# Holding on to a strand-and-helix surface: a minibinder on a DUF3168 protein

The target is a DUF3168 domain-containing protein from unclassified Thermoanaerobacterium, and the chain shown may be one domain of it. DUF stands for "domain of unknown function". The binder is a minibinder of 69 residues, built mainly from three helices. Every structure and every binding effect discussed here is a computer prediction, not a measurement.

Target sequence: MSNIYELIYNTLISLGYPVREQGTFGNTEMLPETFITYQIINETNDTHYDNKIASTTTRVQLVLYSKKPAIKQSADQLFRSVMLPAGFLRVSGRDLPFNQDTGHYGYTSDYIFYKEE

Starting binder sequence: MKTKEELLQELYRVQQQMDEYYEKYGNDLPDGYYYPETDEKFMKRLIRIIRKLVRLGATVEEFDDAYDQ

Folding the sequences together gives this model.
Amino acid sequence: MSNIYELIYNTLISLGYPVREQGTFGNTEMLPETFITYQIINETNDTHYDNKIASTTTRVQLVLYSKKPAIKQSADQLFRSVMLPAGFLRVSGRDLPFNQDTGHYGYTSDYIFYKEE
Amino acid sequence: MKTKEELLQELYRVQQQMDEYYEKYGNDLPDGYYYPETDEKFMKRLIRIIRKLVRLGATVEEFDDAYDQ
């Protein structure tokens, strides 16, 4: 398997919107109308008593930002449509307050990737 | 021992509880994420259920269907 960052990026980009790690869009004067960010917020290992890794869990936080409320309202369905077939499992999701400075609605959702070794 | 169907129902209930928790307490914009001791307990339950389901051969479609319940 490719590294987890490649898996996350390649899964999300198939939705057809710009995708970047969280915090990396700050180089542009104007943000895209709709864009997606991701951030790995936790990686944990479960071990056998002999200290070999038995399983790993990666938790990734996704955010969809959009100037169009209808796209934001579809964000959970959009994320699930690509993340679940790629082997991720949804943990949580909620709306973000509207950003008055950029004009974007937001939806955030966490997913996990569980792998037995 | 719980069946695959019972575990899928339990998974859905935990996901619903997490969604309700974050709807009520997850208002901080810069983080988008709230990670209290309670969230850690939810995550431990989820991972335990998921491990059992993977070992029982649960498919991606079955996980997806449980969420839509």

The target's site is mostly a face of strands, with a helix and a loop at one edge. It mixes greasy residues (I41, L89, V91, I112, Y114) with charged ones (D46, R59, R80, R90, E116). In the starting model, the binder's helix 1 lies near R90 and V91, helix 2 crosses the strands towards E116, and helix 3 sits by R80, L84 and L89. Each mutant below is built from the best design so far and compared with it.

## Across all three helices

Problem: Is it true that a mutant carrying D19E, I50F, R51L and Y67P together would leave binding to the target unaffected?

Solution: No, predicted binding drops, and the starting design stays the best. Before the change, D19 on helix 1 pairs with the target's R90, and I50 on helix 2 packs against L89, I112 and Y114. R51 forms a salt bridge with D46, while Y67 on helix 3 lies on R80 and R90. The mutant yields no pose to trust, so its new contacts are unknown. Proline fits poorly inside a helix, which may contribute, but substitutions made together can't be judged singly.

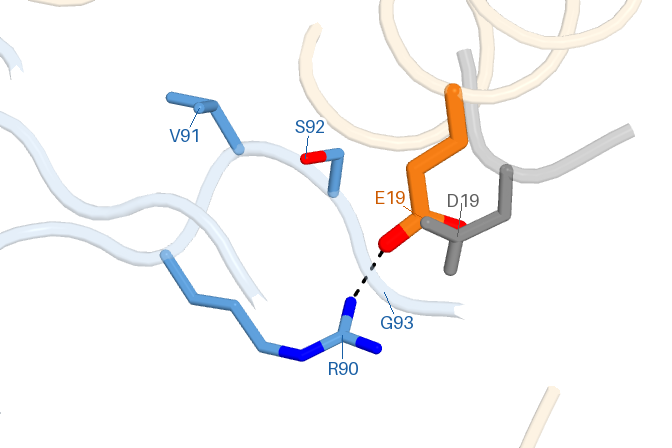
D19E, with the old side chain in gray, the new one in orange and the target's R90, V91, S92 and G93 in blue. Throughout, dashed lines are the polar contacts of just the one model drawn; the discussion ignores those that don't recur across predictions.

Problem: Can I order E23D, Y33W, Y67W and D68N in one mutant without worrying about losing binding?

Solution: No, binding likely drops in the prediction, and the starting design remains the one to beat. There, E23 only grazes the target's R94, and Y33, in a loop, packs on I41. On helix 3, Y67 covers R80 and R90 and also hydrogen-bonds to R90, while D68 forms a salt bridge with R80. Again the model settles on no reliable pose. Asparagine is neutral, so D68N probably gives up the charge pairing with R80, though the four substitutions can't be separated.

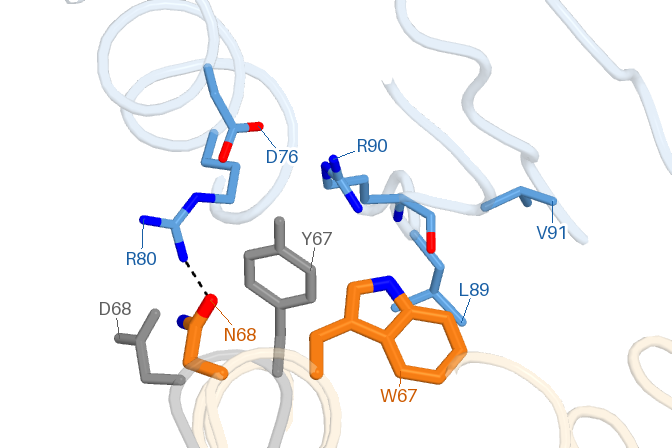
Y67W and D68N, with the target's D76, R80, L89, R90 and V91.

## The loop and the middle of helix 2

Problem: Is binding lost with L29W, a substitution in the loop after helix 1?

Solution: Yes, binding declines in the prediction, and the best design so far is unchanged. L29 has no lasting contact with the target to lose, and the mutant gives no dependable pose in which to look for new ones. The contacts therefore don't explain this result.

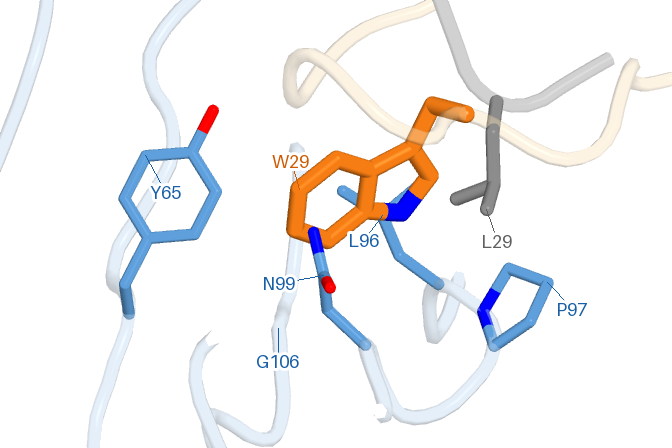
L29W, with the target's Y65, L96, P97, N99 and G106.

Problem: Comment on whether L46P, in helix 2, favours or disfavours binding to the target.

Solution: It disfavours binding, by prediction, and is not carried forward. L46 packs on the target's V91, a greasy side chain against a greasy side chain. With proline the model no longer places the binder convincingly. The likely reason is that proline disrupts the helix that carries this residue and its neighbours.

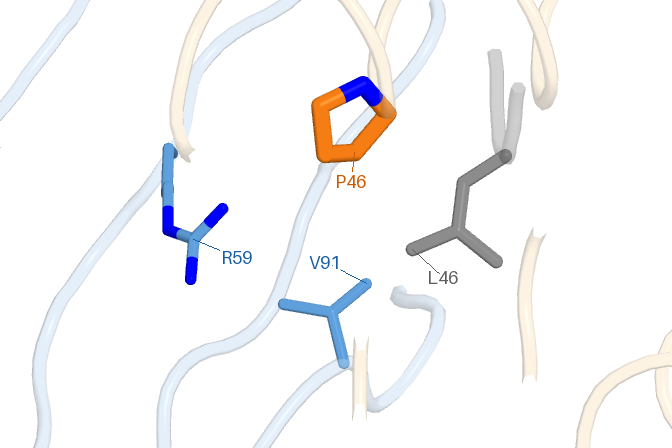
L46P, with the target's R59 and V91.

## Helix 3 beside L84 to R90

Problem: Would D64Q, on helix 3, likely compromise the hold of the binder on the target?

Solution: Unlikely; the predicted hold tightens by a large margin, and this mutant becomes the new best. D64 sits against the target's L84, where its charge finds no partner. Q64 still packs on L84 and reaches P85 as well. Nearby, the binder's V60 now packs on P85 and Y67 on L84. A neutral side chain probably suits this greasy patch better than a charged one.

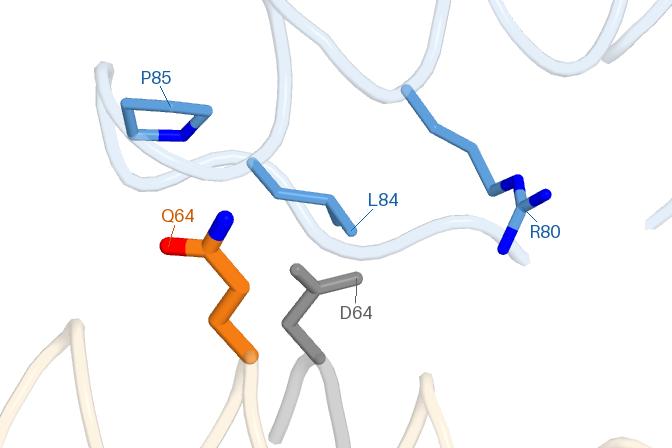
D64Q, with the target's R80, L84 and P85.

Problem: In the computational model, does a mutant with R51Y, V60F, F63M and Y67L tighten or loosen the complex with the target?

Solution: It tightens the modelled complex, a plain gain, and all four substitutions are carried forward. In the previous best, R51 packs on Y114. Y51 instead packs on H48, D50 and I53 and hydrogen-bonds to D50 and N51. F60 leaves P85 for G87, M63 keeps the old contact with L89, and L67 only skims L89, R90 and V91.

The whole pose shifts too. Q64 now packs on L89 and R90 and hydrogen-bonds to the backbone of R90, while M18 and D19 on helix 1 let go of V91, R90 and G93. Tyrosine offers both a ring and a polar group, which may suit the mixed surface around D50. The gain still belongs to the set, not to any one member.

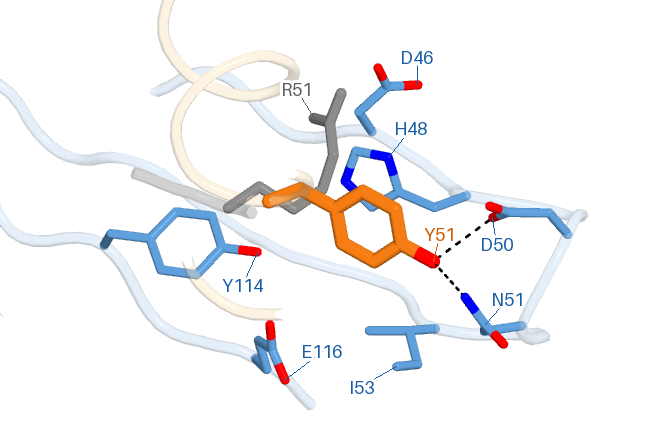
R51Y, with the target's D46, H48, D50, N51, I53, Y114 and E116.

Problem: Is it true that Q64Y would leave binding to the target unaffected?

Solution: No, predicted binding drops, and Q64 stays in the best design so far. Q64 packs on L84, L89 and R90 and hydrogen-bonds to the backbone of R90. Y64 packs on L84 and P85 only. Helix 1 regains ground, with M18 on V91 and D19 bonded to R90 and G93, yet this does not make up the loss. Glutamine's compact polar end probably matches the R90 backbone better than tyrosine's larger ring does.

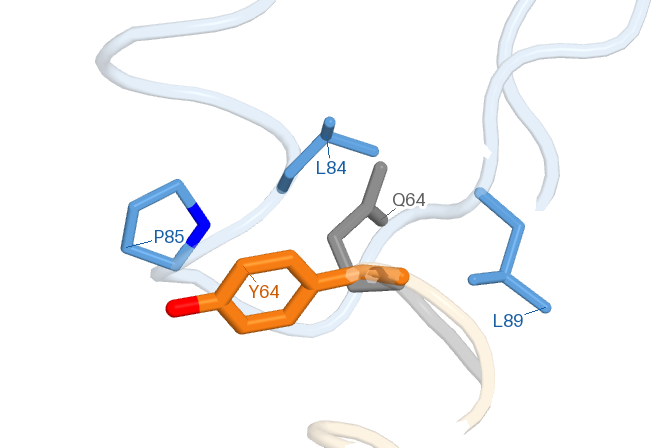
Q64Y, with the old binder laid onto the new pose and the target's L84, P85 and L89.

Problem: Can I order D19E, R48A, F60W and Q64L together without worrying about losing binding?

Solution: No, the model expects a large drop, and the best design so far stands. In that design, D19 merely brushes V91 and S92, R48 on helix 2 forms a salt bridge with D46, F60 packs on G87, and Q64 holds L84, L89 and R90. The mutant has no pose worth reading. Alanine and leucine can't replace the polar links to D46 and to the R90 backbone, which may be part of the trouble. No single substitution can be blamed.

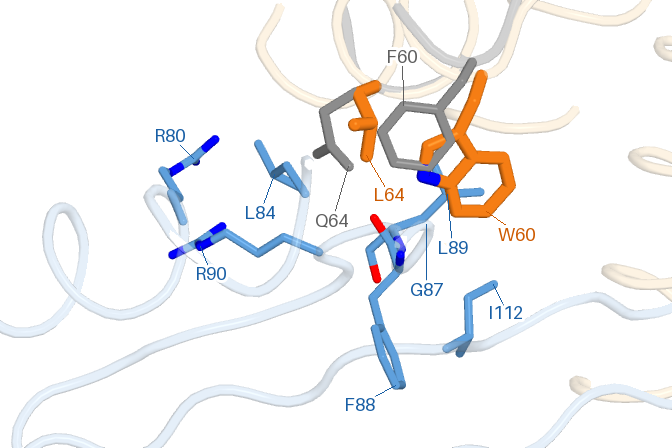
Q64L and F60W, with the variant laid onto the earlier design's pose and the target's R80, L84, G87, F88, L89, R90 and I112.

## Helix 2 over the strands

Problem: Is binding lost with Y51L?

Solution: Yes, predicted binding declines sharply, and Y51 is kept. This tyrosine packs on H48, D50 and I53 and hydrogen-bonds to D50 and N51. L51 packs on Y114 instead, and the pose shifts. M43 and L46 gain V91 and I50 gains L89, but I50 leaves Y114 and R55 loses its salt bridge with E116. Leucine can't form the hydrogen bonds that tyrosine makes here, a likely cause. With only one substitution made, the drop does trace to position 51.

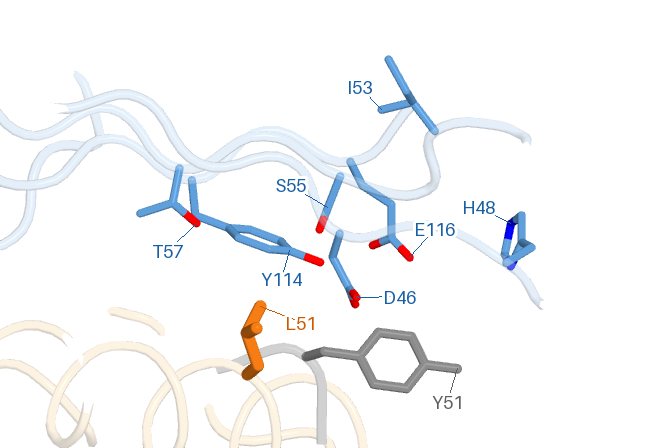
Y51L, with the target's D46, H48, I53, S55, T57, Y114 and E116.

Problem: Comment on whether I47K favours or disfavours binding to the target.

Solution: It does neither; the prediction is about level, and the best design so far keeps its place. I47 packs on T44, T57 and Y114. K47 stays on T57, hydrogen-bonds to T44 and forms a salt bridge with D46. M18 and L67 also gain V91, and M43 gains N42. Against that, Y51 loses its hydrogen bonds to D50 and N51. The new charge pairing may simply be offset by what Y51 gives up.

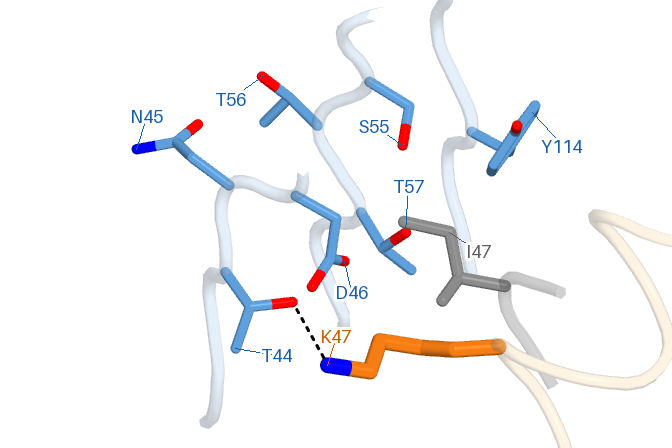
I47K, with the target's T44, N45, D46, S55, T56, T57 and Y114.

Problem: Would a mutant with E40T, I50L, Y51R and L67D likely compromise the hold of the binder on the target?

Solution: Yes, the predicted hold weakens greatly, and none of the four is kept. Position 40 has no lasting contact before or after. L50 keeps Y114 and adds L89. R51 swaps the contacts around D50 for a salt bridge with D46 and packing on Y114. D67 loses even the light touch that L67 has on L89, R90 and V91.

As the pose shifts, helix 1 regains R90 and V91, but M63 leaves L89 and Q64 leaves R90. A charged aspartate is probably a poor neighbour for L89 and V91, though it is only one of four changes.

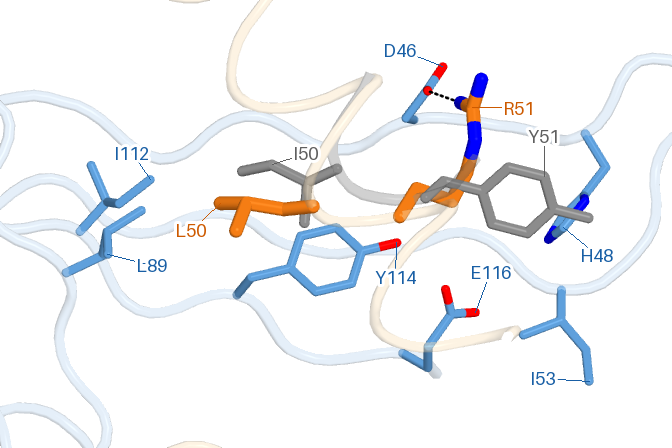
Y51R and I50L, with the target's D46, H48, I53, L89, I112, Y114 and E116.

## The greasy side of helix 3, and the E116 end

Problem: In the computational model, does M63V tighten or loosen the complex with the target?

Solution: Neither; the modelled complex holds about as well as before, and M63 stays in the best design so far. Both side chains pack on the target's L89, and in the mutant the binder's Y22 also hydrogen-bonds to R59. Methionine and valine are both greasy, which probably explains why L89 accepts either.

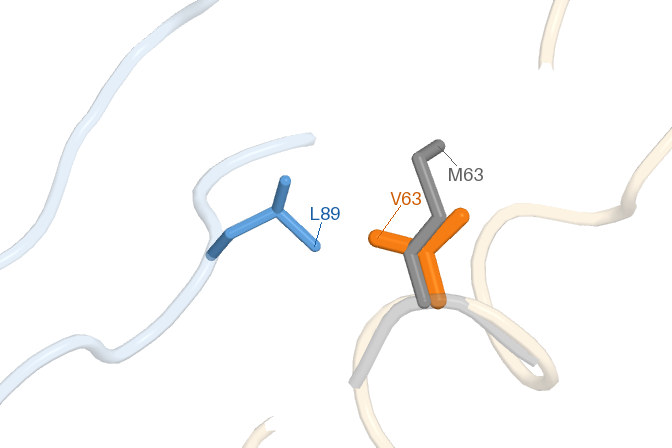
M63V, with the target's L89.

Problem: Is it true that L67A would leave binding to the target unaffected?

Solution: No, predicted binding drops by a large margin, and L67 stays. L67 touches L89, R90 and V91 only lightly, and A67 has no lasting contact at all. Helix 1 gains hydrogen bonds, from Q15 and D19 to the backbones of R90 and G93 and from Y22 to R59, while Y51 loses its bond to N51. Alanine is probably too small to reach the greasy patch. Even so, the contacts alone don't account for so large a fall.

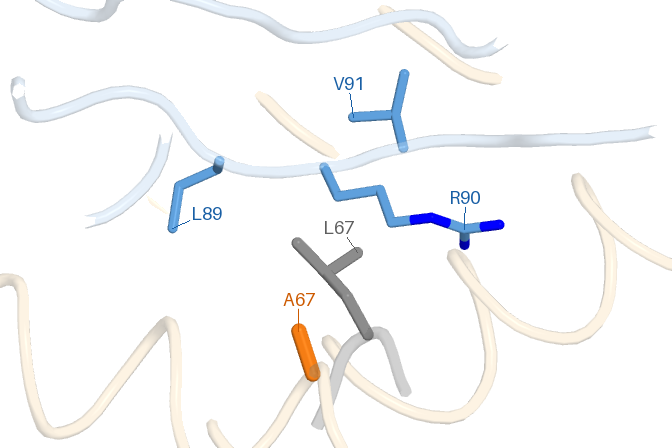
L67A, with the target's L89, R90 and V91.

Problem: Can I order R55H without worrying about losing binding?

Solution: No, binding likely drops in the prediction, and R55 is retained. R55, on helix 2, forms a salt bridge with E116. H55 still packs on E116 and hydrogen-bonds to it, but the salt bridge is gone. Y51 also loses its hydrogen bonds to D50 and N51. Histidine is mostly uncharged at neutral pH, so it is probably a weaker partner for an acidic residue.

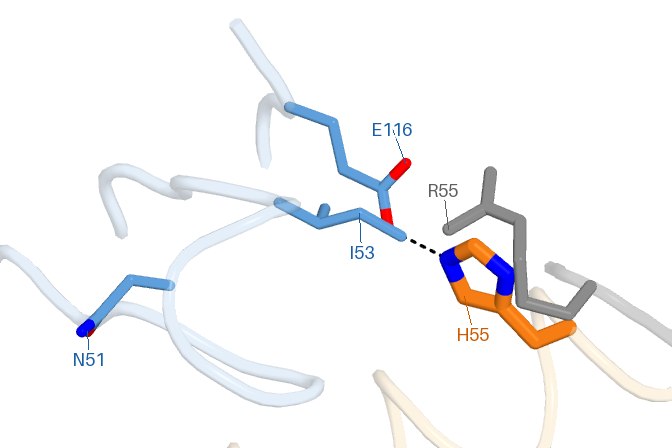
R55H, with the target's N51, I53 and E116.

## Towards T44, D46 and S55

Problem: Is binding lost with M18T, L46F, R48K and M63Q in one mutant?

Solution: No, it's preserved; the prediction is about the same, and the best design so far carries on unchanged. T18 grazes R59 just as M18 does. F46 packs on I112, where L46 has no lasting contact. K48 keeps the salt bridge with D46, and Q63 still packs on L89. Among the neighbours, M43 gains N42 and L67 gains V91, but Y51 loses I53 and its hydrogen bond to N51. Lysine carries the same positive charge as arginine, which probably helps to keep D46 satisfied. Gains and losses may cancel within the set.

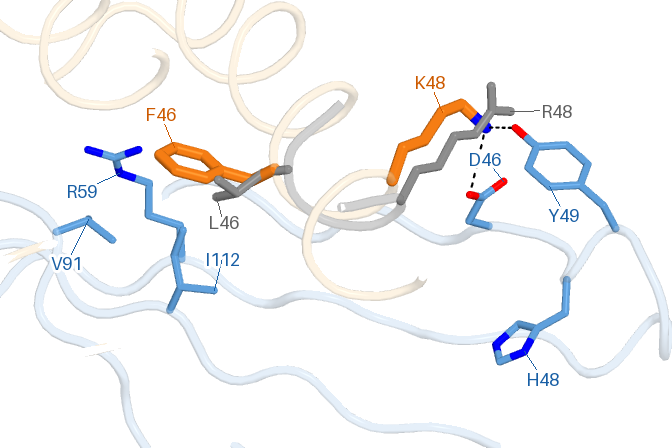
R48K and L46F, with the target's D46, H48, Y49, R59, V91 and I112.

Problem: Comment on whether I47Q favours or disfavours binding to the target.

Solution: It favours binding, a plain predicted gain, and this mutant becomes the new best. I47 packs on T44, T57 and Y114. Q47 keeps all of that packing and adds hydrogen bonds to S55 and T57 and to the backbones of T44 and S55. Q15 now hydrogen-bonds to R59, M18 packs on R59, and M43 packs on N42. A polar side chain probably suits this stretch of threonine and serine better than a purely greasy one.

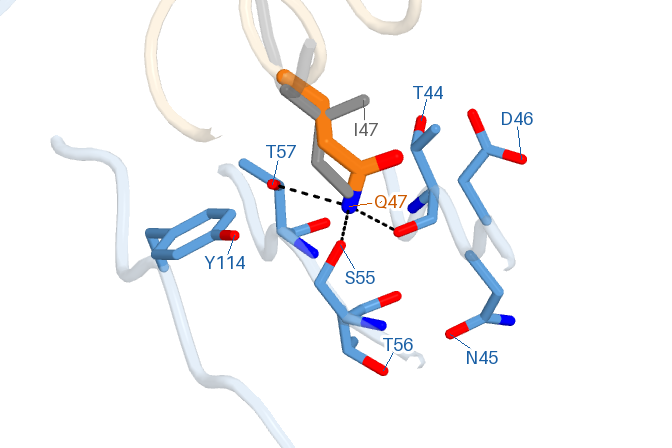
I47Q, with the target's T44, N45, D46, S55, T56, T57 and Y114.

## R80 and the end of helix 3

Problem: Would D68Q likely compromise the hold of the binder on the target?

Solution: Yes, the predicted hold weakens greatly, and D68 stays. D68 forms a salt bridge with the target's R80, whereas Q68 only grazes it. D39 gains a salt bridge with R59, but Q15 and M18 let go of R59 and L67 lets go of V91. Glutamine has no charge to offer an arginine, and this is the likely heart of the loss.

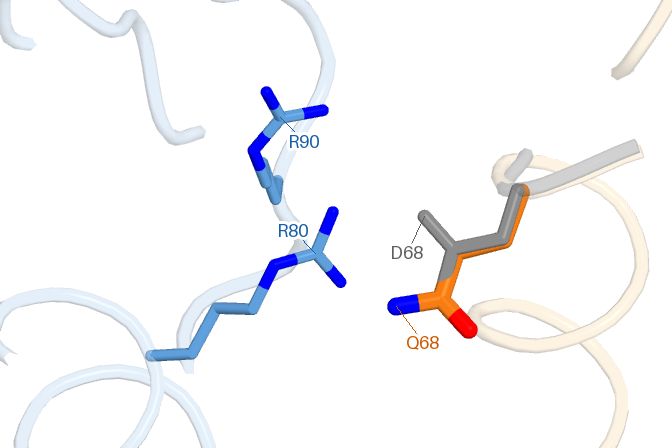
D68Q, with the target's R80 and R90.

Problem: In the computational model, does a mutant with Q15L, D19E, I50S and Q64R tighten or loosen the complex with the target?

Solution: It loosens the modelled complex severely, and the best design so far is untouched. There, Q15 hydrogen-bonds to R59 and to the backbone of V91, D19 brushes V91 and S92, I50 packs on Y114, and Q64 holds L84, L89 and R90. The model offers no believable pose for the mutant. An arginine at 64 would bring positive charge towards R90, which may repel it, but the four substitutions can't be told apart.

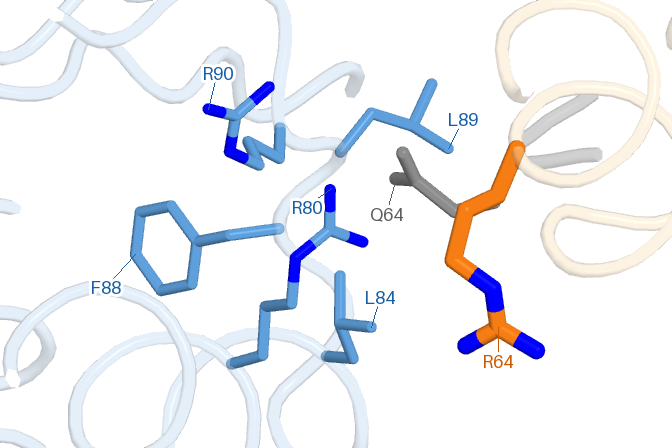
Q64R, with the variant laid onto the earlier design's pose and the target's R80, L84, F88, L89 and R90.

Problem: Is it true that D19S, E40N, F60L and D68M together would leave binding to the target unaffected?

Solution: No, predicted binding drops, and none of these is carried forward. S19 loses a light touch on V91 and S92, and N40 only skims N42, where E40 makes a hydrogen bond. F60 packs on L84, G87, F88 and L89, while L60 keeps only G87 and L89. M68 packs on R80 and L84 without a salt bridge.

Q64 gains hydrogen bonds to the backbones of L84 and F88, and D39 pairs with R59, but Q15 and M18 leave R59 and M63 leaves L89. Losing the acid opposite R80 is a probable contributor, not a proven one.

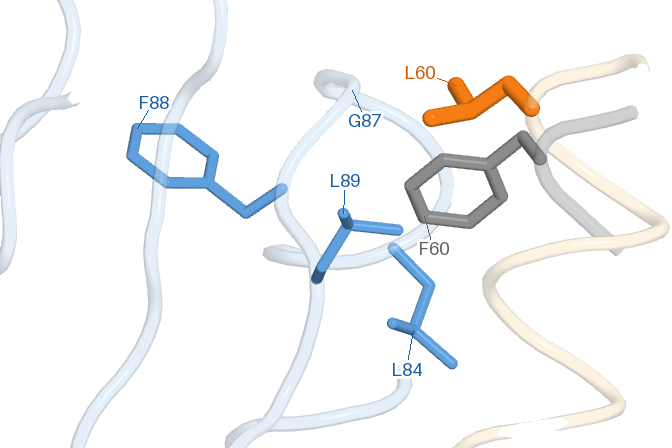
F60L, with the target's L84, G87, F88 and L89.

## The whole interface

The best design overall is the I47Q mutant, which also carries D64Q, R51Y, V60F, F63M and Y67L. Its predicted binding is far better than that of the starting design.

Final binder sequence: MKTKEELLQELYRVQQQMDEYYEKYGNDLPDGYYYPETDEKFMKRLQRIIYKLVRLGATFEEMQDALDQ

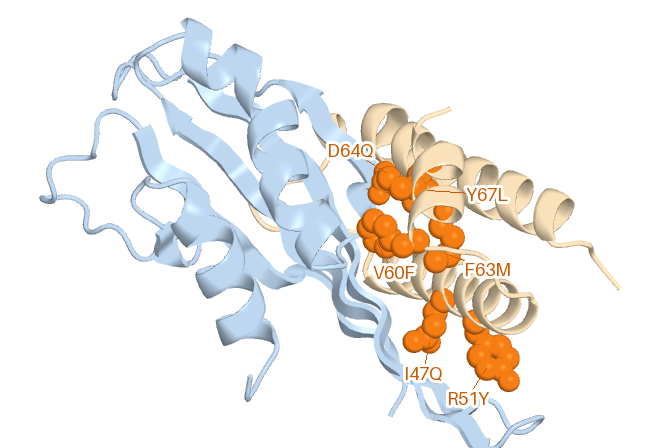
The whole final complex, with the target in pale blue, the binder in pale orange and the side chains that differ from the start as orange spheres.

## What this target wants from a binder

The predictions favor a binder whose helices 2 and 3 carry most of the interface. At position 64, beside L84, L89 and R90, they favor glutamine. Aspartate and tyrosine do worse there, and the mutants with leucine or arginine also fail, though in company. At 68 they favor an acid to pair with R80, since glutamine alone costs a great deal.

On helix 2, position 51 wants tyrosine for the surface around D50, N51 and I53; leucine is a costly swap. Position 47 wants glutamine over T44, S55 and T57, with isoleucine and lysine about level behind it. Position 55 wants arginine for E116, and position 48 seems to want a positive charge for D46, with lysine apparently acceptable.

Near L89 and V91 the need is for greasy side chains. Leucine at 67 matters more than its contacts suggest, while position 63 is forgiving. Phenylalanine at 60 is plausible but never tested alone, and the same doubt covers positions 19 and 50.

Things to avoid are proline within helix 2, uncharged replacements opposite R80 or E116, and trading Y51 or Q64 for contacts on helix 1. Those helix 1 contacts come and go, and regaining them does not rescue a mutant that loses its hold elsewhere. All of this remains computed advice, and whether any of these designs truly binds is still unknown.